# Fitting a minibinder to a TRASH domain-containing protein

The site on this bacterial TRASH domain-containing protein poses a problem of mixed chemistry. A helical stretch exposes tryptophan, leucines and isoleucines among charged residues, while nearby strands set leucines beside basic side chains. A binder must cover nonpolar surface without stranding polar groups away from water.

The target sequence is: MNEIIEDPVCHMKVSSTSFAAEYAGGHYAFCSAQCKERFLANPRLYIGFPGHKAPAQEGKQVIKRRRLLLSDPFDAGQAEQVMNALREMMGILEVSIEGDKLTIKYDLIQVTAEQIADKLASIGANLGGGWIDRLKLSWINNLEEIEISSLEVDNKKCCH

The starting minibinder, 87 residues long, is: GEAEFRRLLAKFRPLVERLLSRYRERVRAERAAGASEFEARRKAGIAFATDVTEEMDDNQGNPELYAVLFRINGYAMPFLKALMAAQ

The predicted pose of the binder on its target:
Amino acid sequence: MNEIIEDPVCHMKVSSTSFAAEYAGGHYAFCSAQCKERFLANPRLYIGFPGHKAPAQEGKQVIKRRRLLLSDPFDAGQAEQVMNALREMMGILEVSIEGDKLTIKYDLIQVTAEQIADKLASIGANLGGGWIDRLKLSWINNLEEIEISSLEVDNKKCCH
Amino acid sequence: GEAEFRRLLAKFRPLVERLLSRYRERVRAERAAGASEFEARRKAGIAFATDVTEEMDDNQGNPELYAVLFRINGYAMPFLKALMAAQ
């Protein structure tokens, strides 16, 4: 069974069984757990309300640039490995690491700061662990959640 | 406590006033463009929280400033979430 359908988050063509999910009577498939997670958190960002195109279907981008501290500085080889891992994620546009400073540019429609932080943790490249660093990340995560939800509300009003 | 927070507010008053002035200007602009009071405050609030995040980026390692900004945002974030839930 090799039906090919489009991932609604990143628009890649994927097998209909790839990270599949059901929502509101529809069948969806994704290139990755990242895209599935984004879809399930805010489905109407990607498939719209009845009678309306979603922001993602209309090509909406929300570009974010963040400067985050890493828990430890990296040598050039470690930095390149981390940057390559991040560049594989959907929605990552630019990434650089200078010592303990990560600068990253991404499209909030496809990826969140929380997902970037989780990716970094999974490869051993944790963000700064001080209480101030943790509060800043929590703030960014809450703000992104609110901003994404606001895009869903605004799109209900932009048909025609 | 409260006395220490008031001291910090006085210390960073020009910054806090700039952030609040931007918020009020954005509410006015959104209202002038036809947004409801509810929509105007939601959009301006998101922009305010974004401005605060940018100040944190520009002042990394300043715990007194972070304490002020977190205290101010501690009122703003629950309010924004309540506005979103009401939609």

All structures and binding effects here come from computation rather than measurement. Each round edits the current lead, meaning the best design so far. Target residues are labelled as such, and all others belong to the binder.

## Round 1: A49→R

The A49→R variant is compared with the starting design, and its predicted binding is far worse. A49, in helix 2, rests against target L143, whereas with arginine no reliable complex emerges. A long, charged side chain probably fits poorly against this nonpolar spot, and alanine stays.

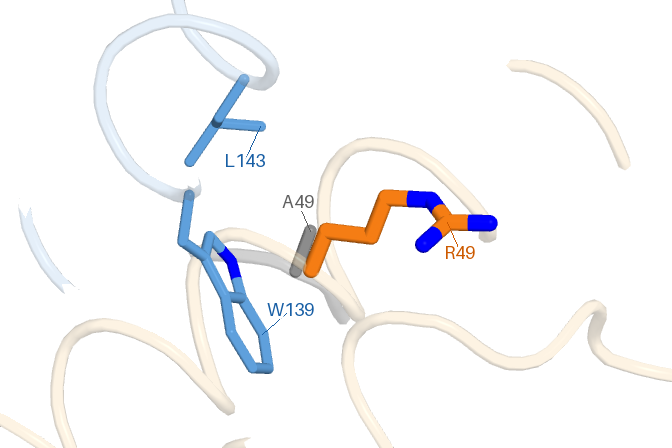
A49→R laid onto the earlier design's pose, with the old side chain gray, the new one orange, and target W139 and L143 blue. In every panel, a dashed line is a polar contact in that particular model; a bond that most other predictions lack is treated as absent in the text.

## Round 2: Q60→E and N73→F

In the variant with Q60→E and N73→F, predicted recognition of the target is far better. Loop residue 60 trades contact with target L69 for a salt bridge to target K101. Residue 73, in helix 3, still meets target W139, now with an aromatic ring. Either change could explain the gain, and both pass into the new lead.

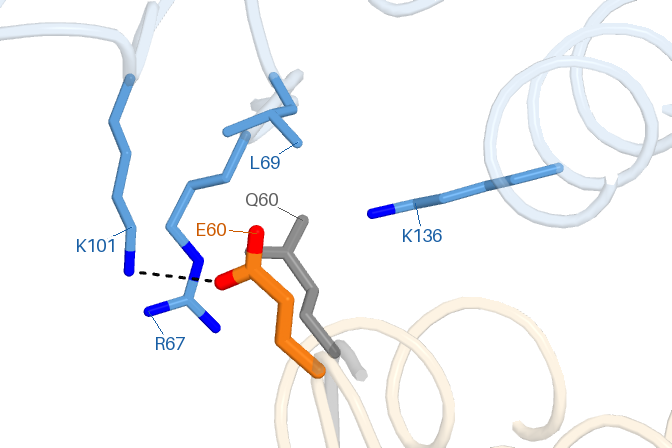
Q60→E beside target R67, L69, K101 and K136.

## Round 3: T50→F and M84→L

Checked in silico, T50→F with M84→L looks like a large downgrade. In the current lead, T50 only grazes target L143, while M84 lies against target I146, S149 and S150. The variant cannot be placed with confidence and is dropped. Added bulk at 50 or branching at 84 may disturb the fit.

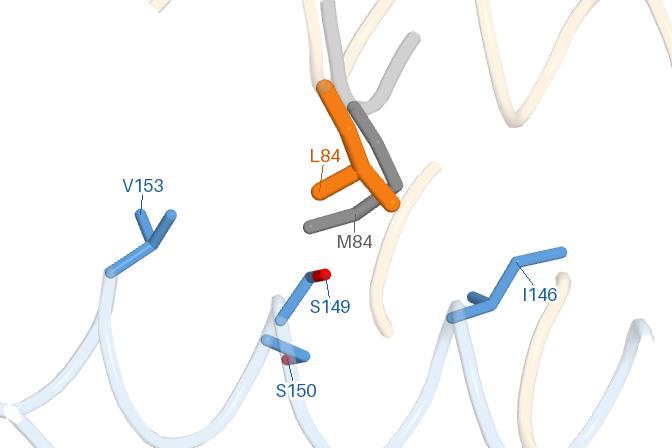
M84→L with target I146, S149, S150 and V153.

## Round 4: K43→I and F73→W

With K43→I and F73→W, the modelled interaction with the target is greatly weakened. The current lead pairs K43 with target D154 and sets F73 against target W139, but the variant has no dependable binding geometry. Isoleucine cannot form the salt bridge, and tryptophan may be too large at 73. Neither edit is kept.

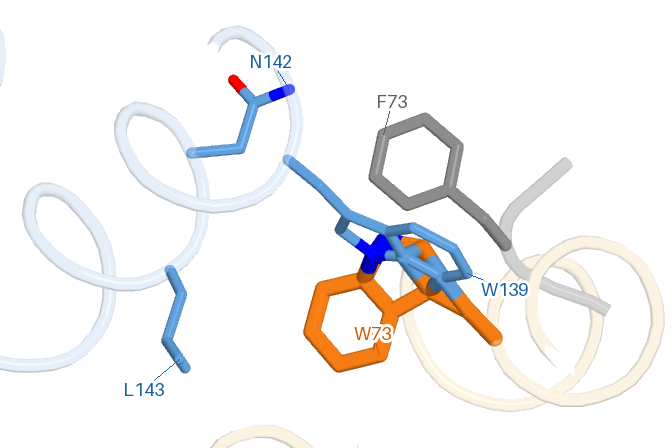
F73→W near target W139, N142 and L143.

## Round 5: F70→L

The F70→L variant is weighed against the current lead, and its predicted binding is about equivalent. Both side chains reach target L135 from helix 3, suggesting that this contact needs no aromatic ring. Elsewhere, T53 gains contact with target I140 and F73 loses target W139. The lead keeps F70.

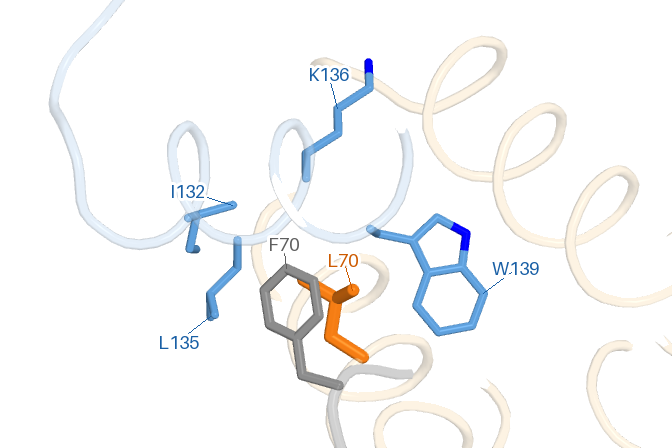
F70→L among target I132, L135, K136 and W139.

## Round 6: R42→H and K81→Y

In the variant with R42→H and K81→Y, computed recognition is far poorer. In the current lead, R42 hydrogen-bonds to target S150 and pairs with target D154, while K81 hydrogen-bonds to target N142 and leans on target I146. The variant yields no trustworthy complex and is discarded. Rigid rings may substitute badly for these flexible, charged chains.

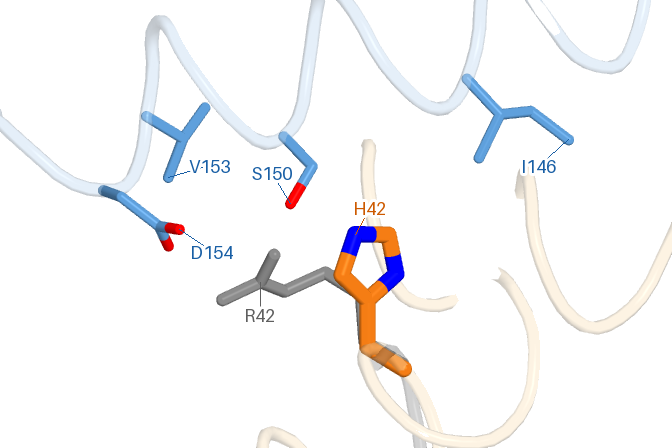
R42→H beside target I146, S150, V153 and D154.

## Round 7: E60→M

Examined computationally, E60→M looks like an upgrade. The loop gives up its salt bridge to target K101, and methionine instead lies across target R67, L68 and L69. Covering these strand residues plausibly pays more than an ion pair that competes with water. Other contacts shift too: Y66 gains target K136, while K43 loses its bridge to target D154. M60 is carried forward.

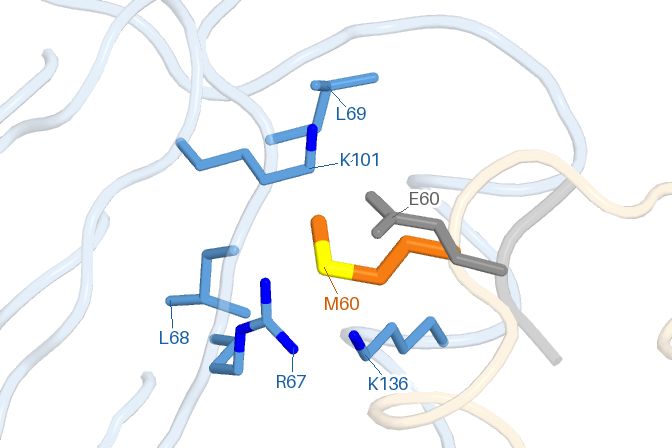
E60→M with target R67, L68, L69, K101 and K136.

## Round 8: I46→S and M56→L

With I46→S and M56→L, the interaction is predicted to be much weaker. I46 covers target I146 and E147, whereas serine finds no lasting partner. M56 spans target K136 and W139, but leucine retains only the tryptophan. Both edits reduce packing along helix 2, the likely cause, and both are rejected.

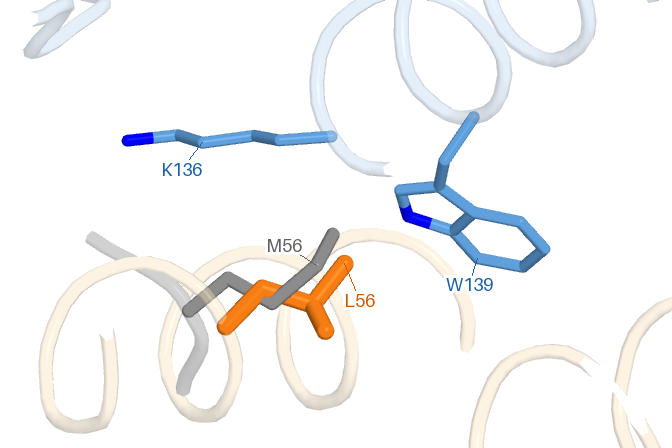
M56→L next to target K136 and W139.

## Round 9: M56→Q and M84→S

Set against the current lead, the variant with M56→Q and M84→S has far worse predicted binding. M56 normally meets target K136 and W139, and M84 meets target I146, S149 and S150. With polar replacements, no convincing bound arrangement appears, perhaps because too little hydrophobic surface remains. Both methionines stay.

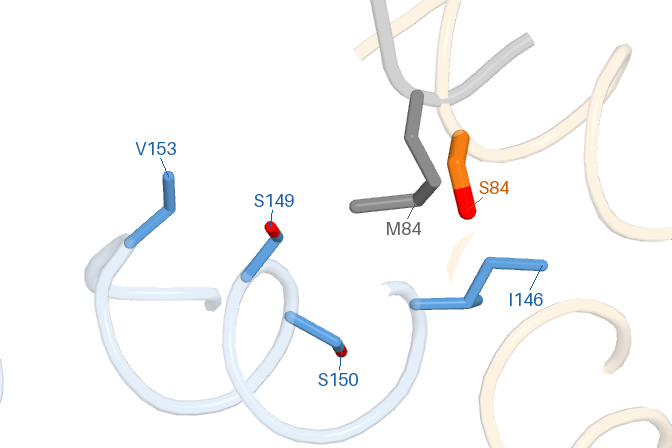
M84→S near target I146, S149, S150 and V153.

## Round 10: A49→M and K81→N

In the variant with A49→M and K81→N, modelled recognition is far poorer. M49 preserves alanine's contacts with target W139 and L143, including a backbone hydrogen bond to the tryptophan. N81 still touches target I146 but loses lysine's hydrogen bond to target N142 and salt bridge to target E145. Those losses offer an explanation, although crowding at 49 cannot be excluded. The lead is unchanged.

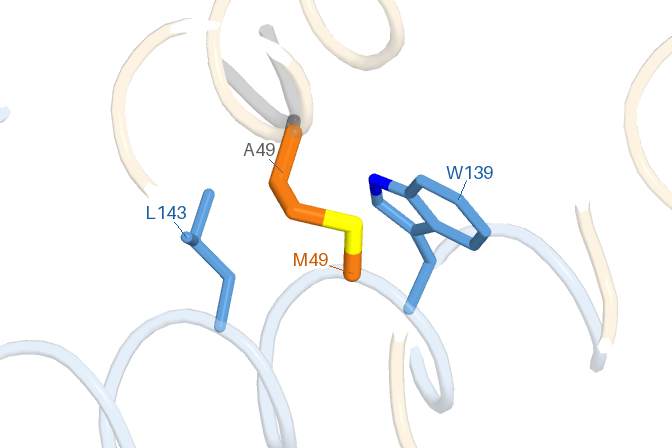
A49→M beside target W139 and L143.

## Round 11: M60→Q and F73→Q

Tested in silico, M60→Q with F73→Q looks like a downgrade. Q60 replaces packing across target R67, L68 and L69 with a hydrogen bond to that arginine's backbone. Q73 contacts target W139, which F73 by now only brushes, but A49 loses its hold on that tryptophan. The new contacts apparently fail to repay the losses, and the variant is set aside.

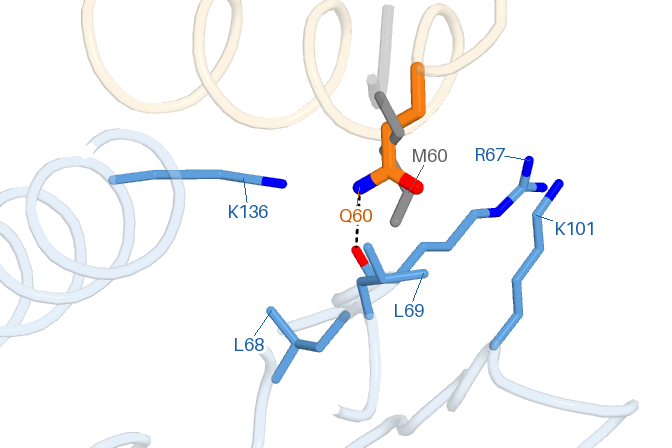
M60→Q with target R67, L68, L69, K101 and K136.

## Round 12: R42→Q and V52→I

With R42→Q and V52→I, the predicted interaction is strengthened. Q42 has no stable partner, surrendering a hydrogen bond to target S150 and a salt bridge to target D154, but the edit also removes a positive charge near target K157. I52 keeps valine's contact with target W139 and adds a carbon. Relieved repulsion, fuller packing or both may be responsible. Both edits join the lead.

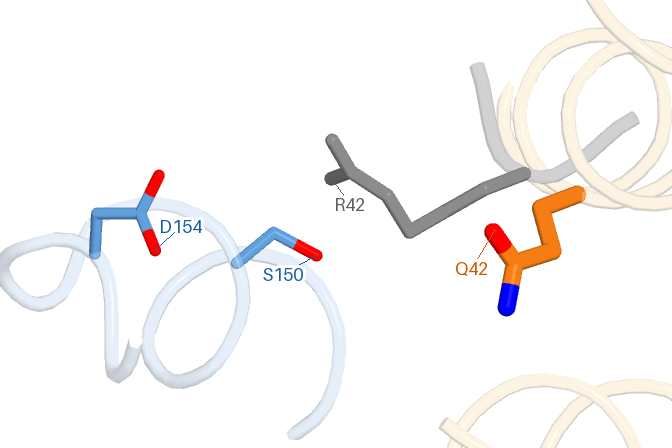
R42→Q near target S150 and D154.

## Round 13: M60→E and F70→L

The variant with M60→E and F70→L is assessed against the current lead, and its computed binding is far worse. M60 covers target R67, L68, L69 and K101, whereas glutamate merely skims the area. Residue 70 swaps target L135 for target I132, and A49 and I52 lose target W139. Rounds 5 and 7 make glutamate the likelier cause, though the pair is not separated here. Neither edit survives.

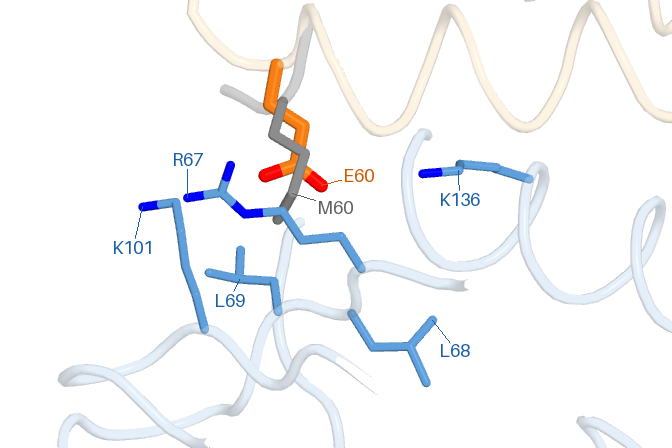
M60→E beside target R67, L68, L69, K101 and K136.

## Round 14: M60→Q and F73→M

In the variant with M60→Q and F73→M, recognition is expected to be far poorer. The current lead holds M60 against the target's strands, while F73 scarcely reaches target W139. The variant's placement is too uncertain for contacts to explain the result, though a polar residue at 60 again accompanies a decline. The lead stands.

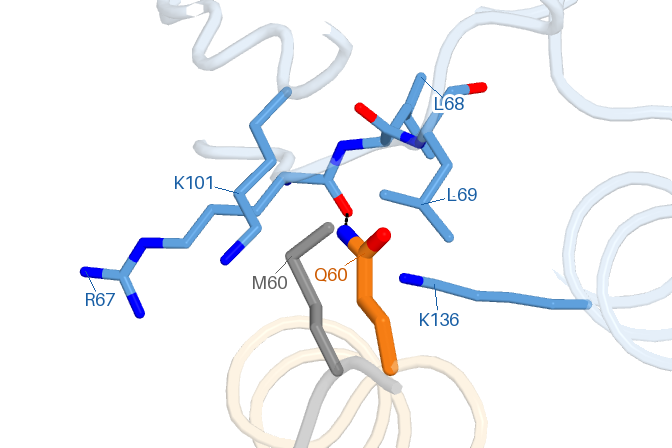
M60→Q near target R67, L68, L69, K101 and K136.

## Round 15: M77→F

Checked by computation, M77→F looks like a large downgrade. From helix 3, methionine nestles among target W139, N142 and L143, but phenylalanine makes no consistent contact. I46 also loses target I146, and A49 loses target W139. The rigid ring probably cannot fit where the flexible chain does, displacing its neighbours. M77 is retained.

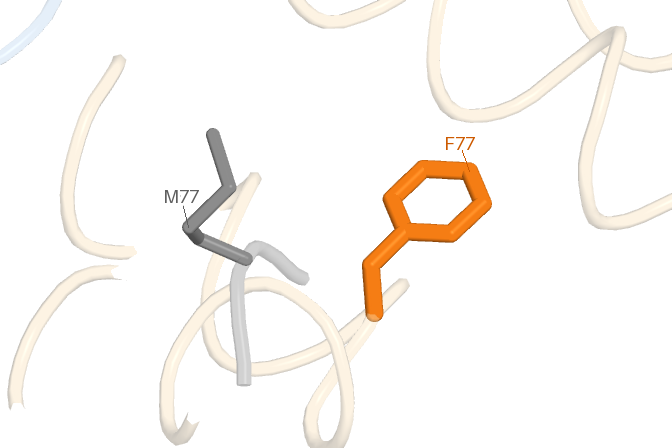
M77→F, with the old binder laid onto the new pose and no target residue near enough to draw.

## Round 16: M60→L and F70→Y

With M60→L and F70→Y, the modelled interaction is greatly weakened. L60 keeps target R67, L69 and K101 but misses target L68. Y70 keeps target L135 but loses target W139. Leucine's shorter reach or the cost of burying tyrosine's hydroxyl could be responsible, and neither edit is adopted.

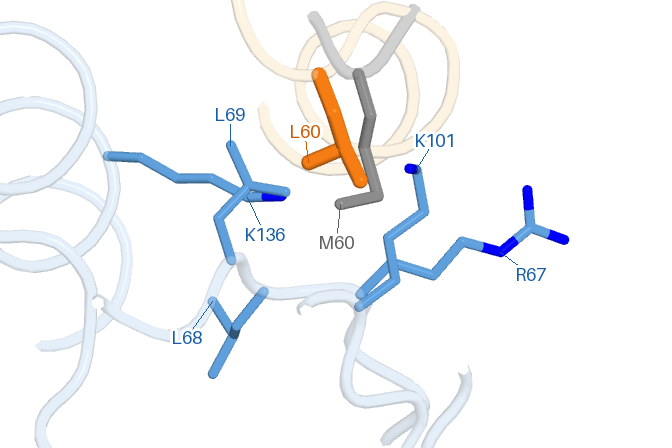
M60→L with target R67, L68, L69, K101 and K136.

## The design with R42→Q, V52→I, Q60→M and N73→F

The lead from round 12 is the best overall, with a confidently modelled interface and far better predicted binding than the start.

Its sequence is: GEAEFRRLLAKFRPLVERLLSRYRERVRAERAAGASEFEARQKAGIAFATDITEEMDDNMGNPELYAVLFRIFGYAMPFLKALMAAQ

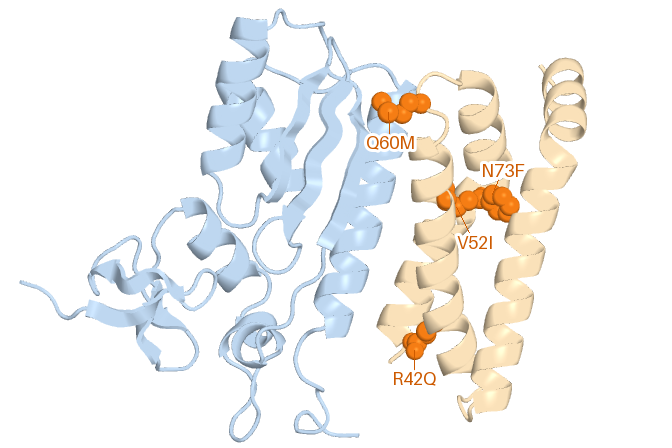
The whole final complex, with the target pale blue, the binder pale orange and side chains that differ from the start as orange spheres.

The predictions favor a hydrophobic face along the target's helix. A49, I52, M56, F70 and M77 surround target W139, while I46, L80 and M84 cover target I146. Position 49 appears best kept small, and 77 favors flexible methionine over phenylalanine. Position 70 tolerates leucine in an earlier lead, while the benefits of Q42, I52 and F73 are never isolated. At the target's strands, methionine is the preferred residue 60, even over a glutamate that forms a salt bridge.

Polar contacts border this face, with D57 and Y66 engaging target K136, and the long, positive K81 reaching target N142 and E145. The predictions favor keeping these and avoiding arginine at 49 or an aromatic ring at 77. Less directly, because the evidence comes from paired edits, they also discourage polar replacements at 46, 56 and 84.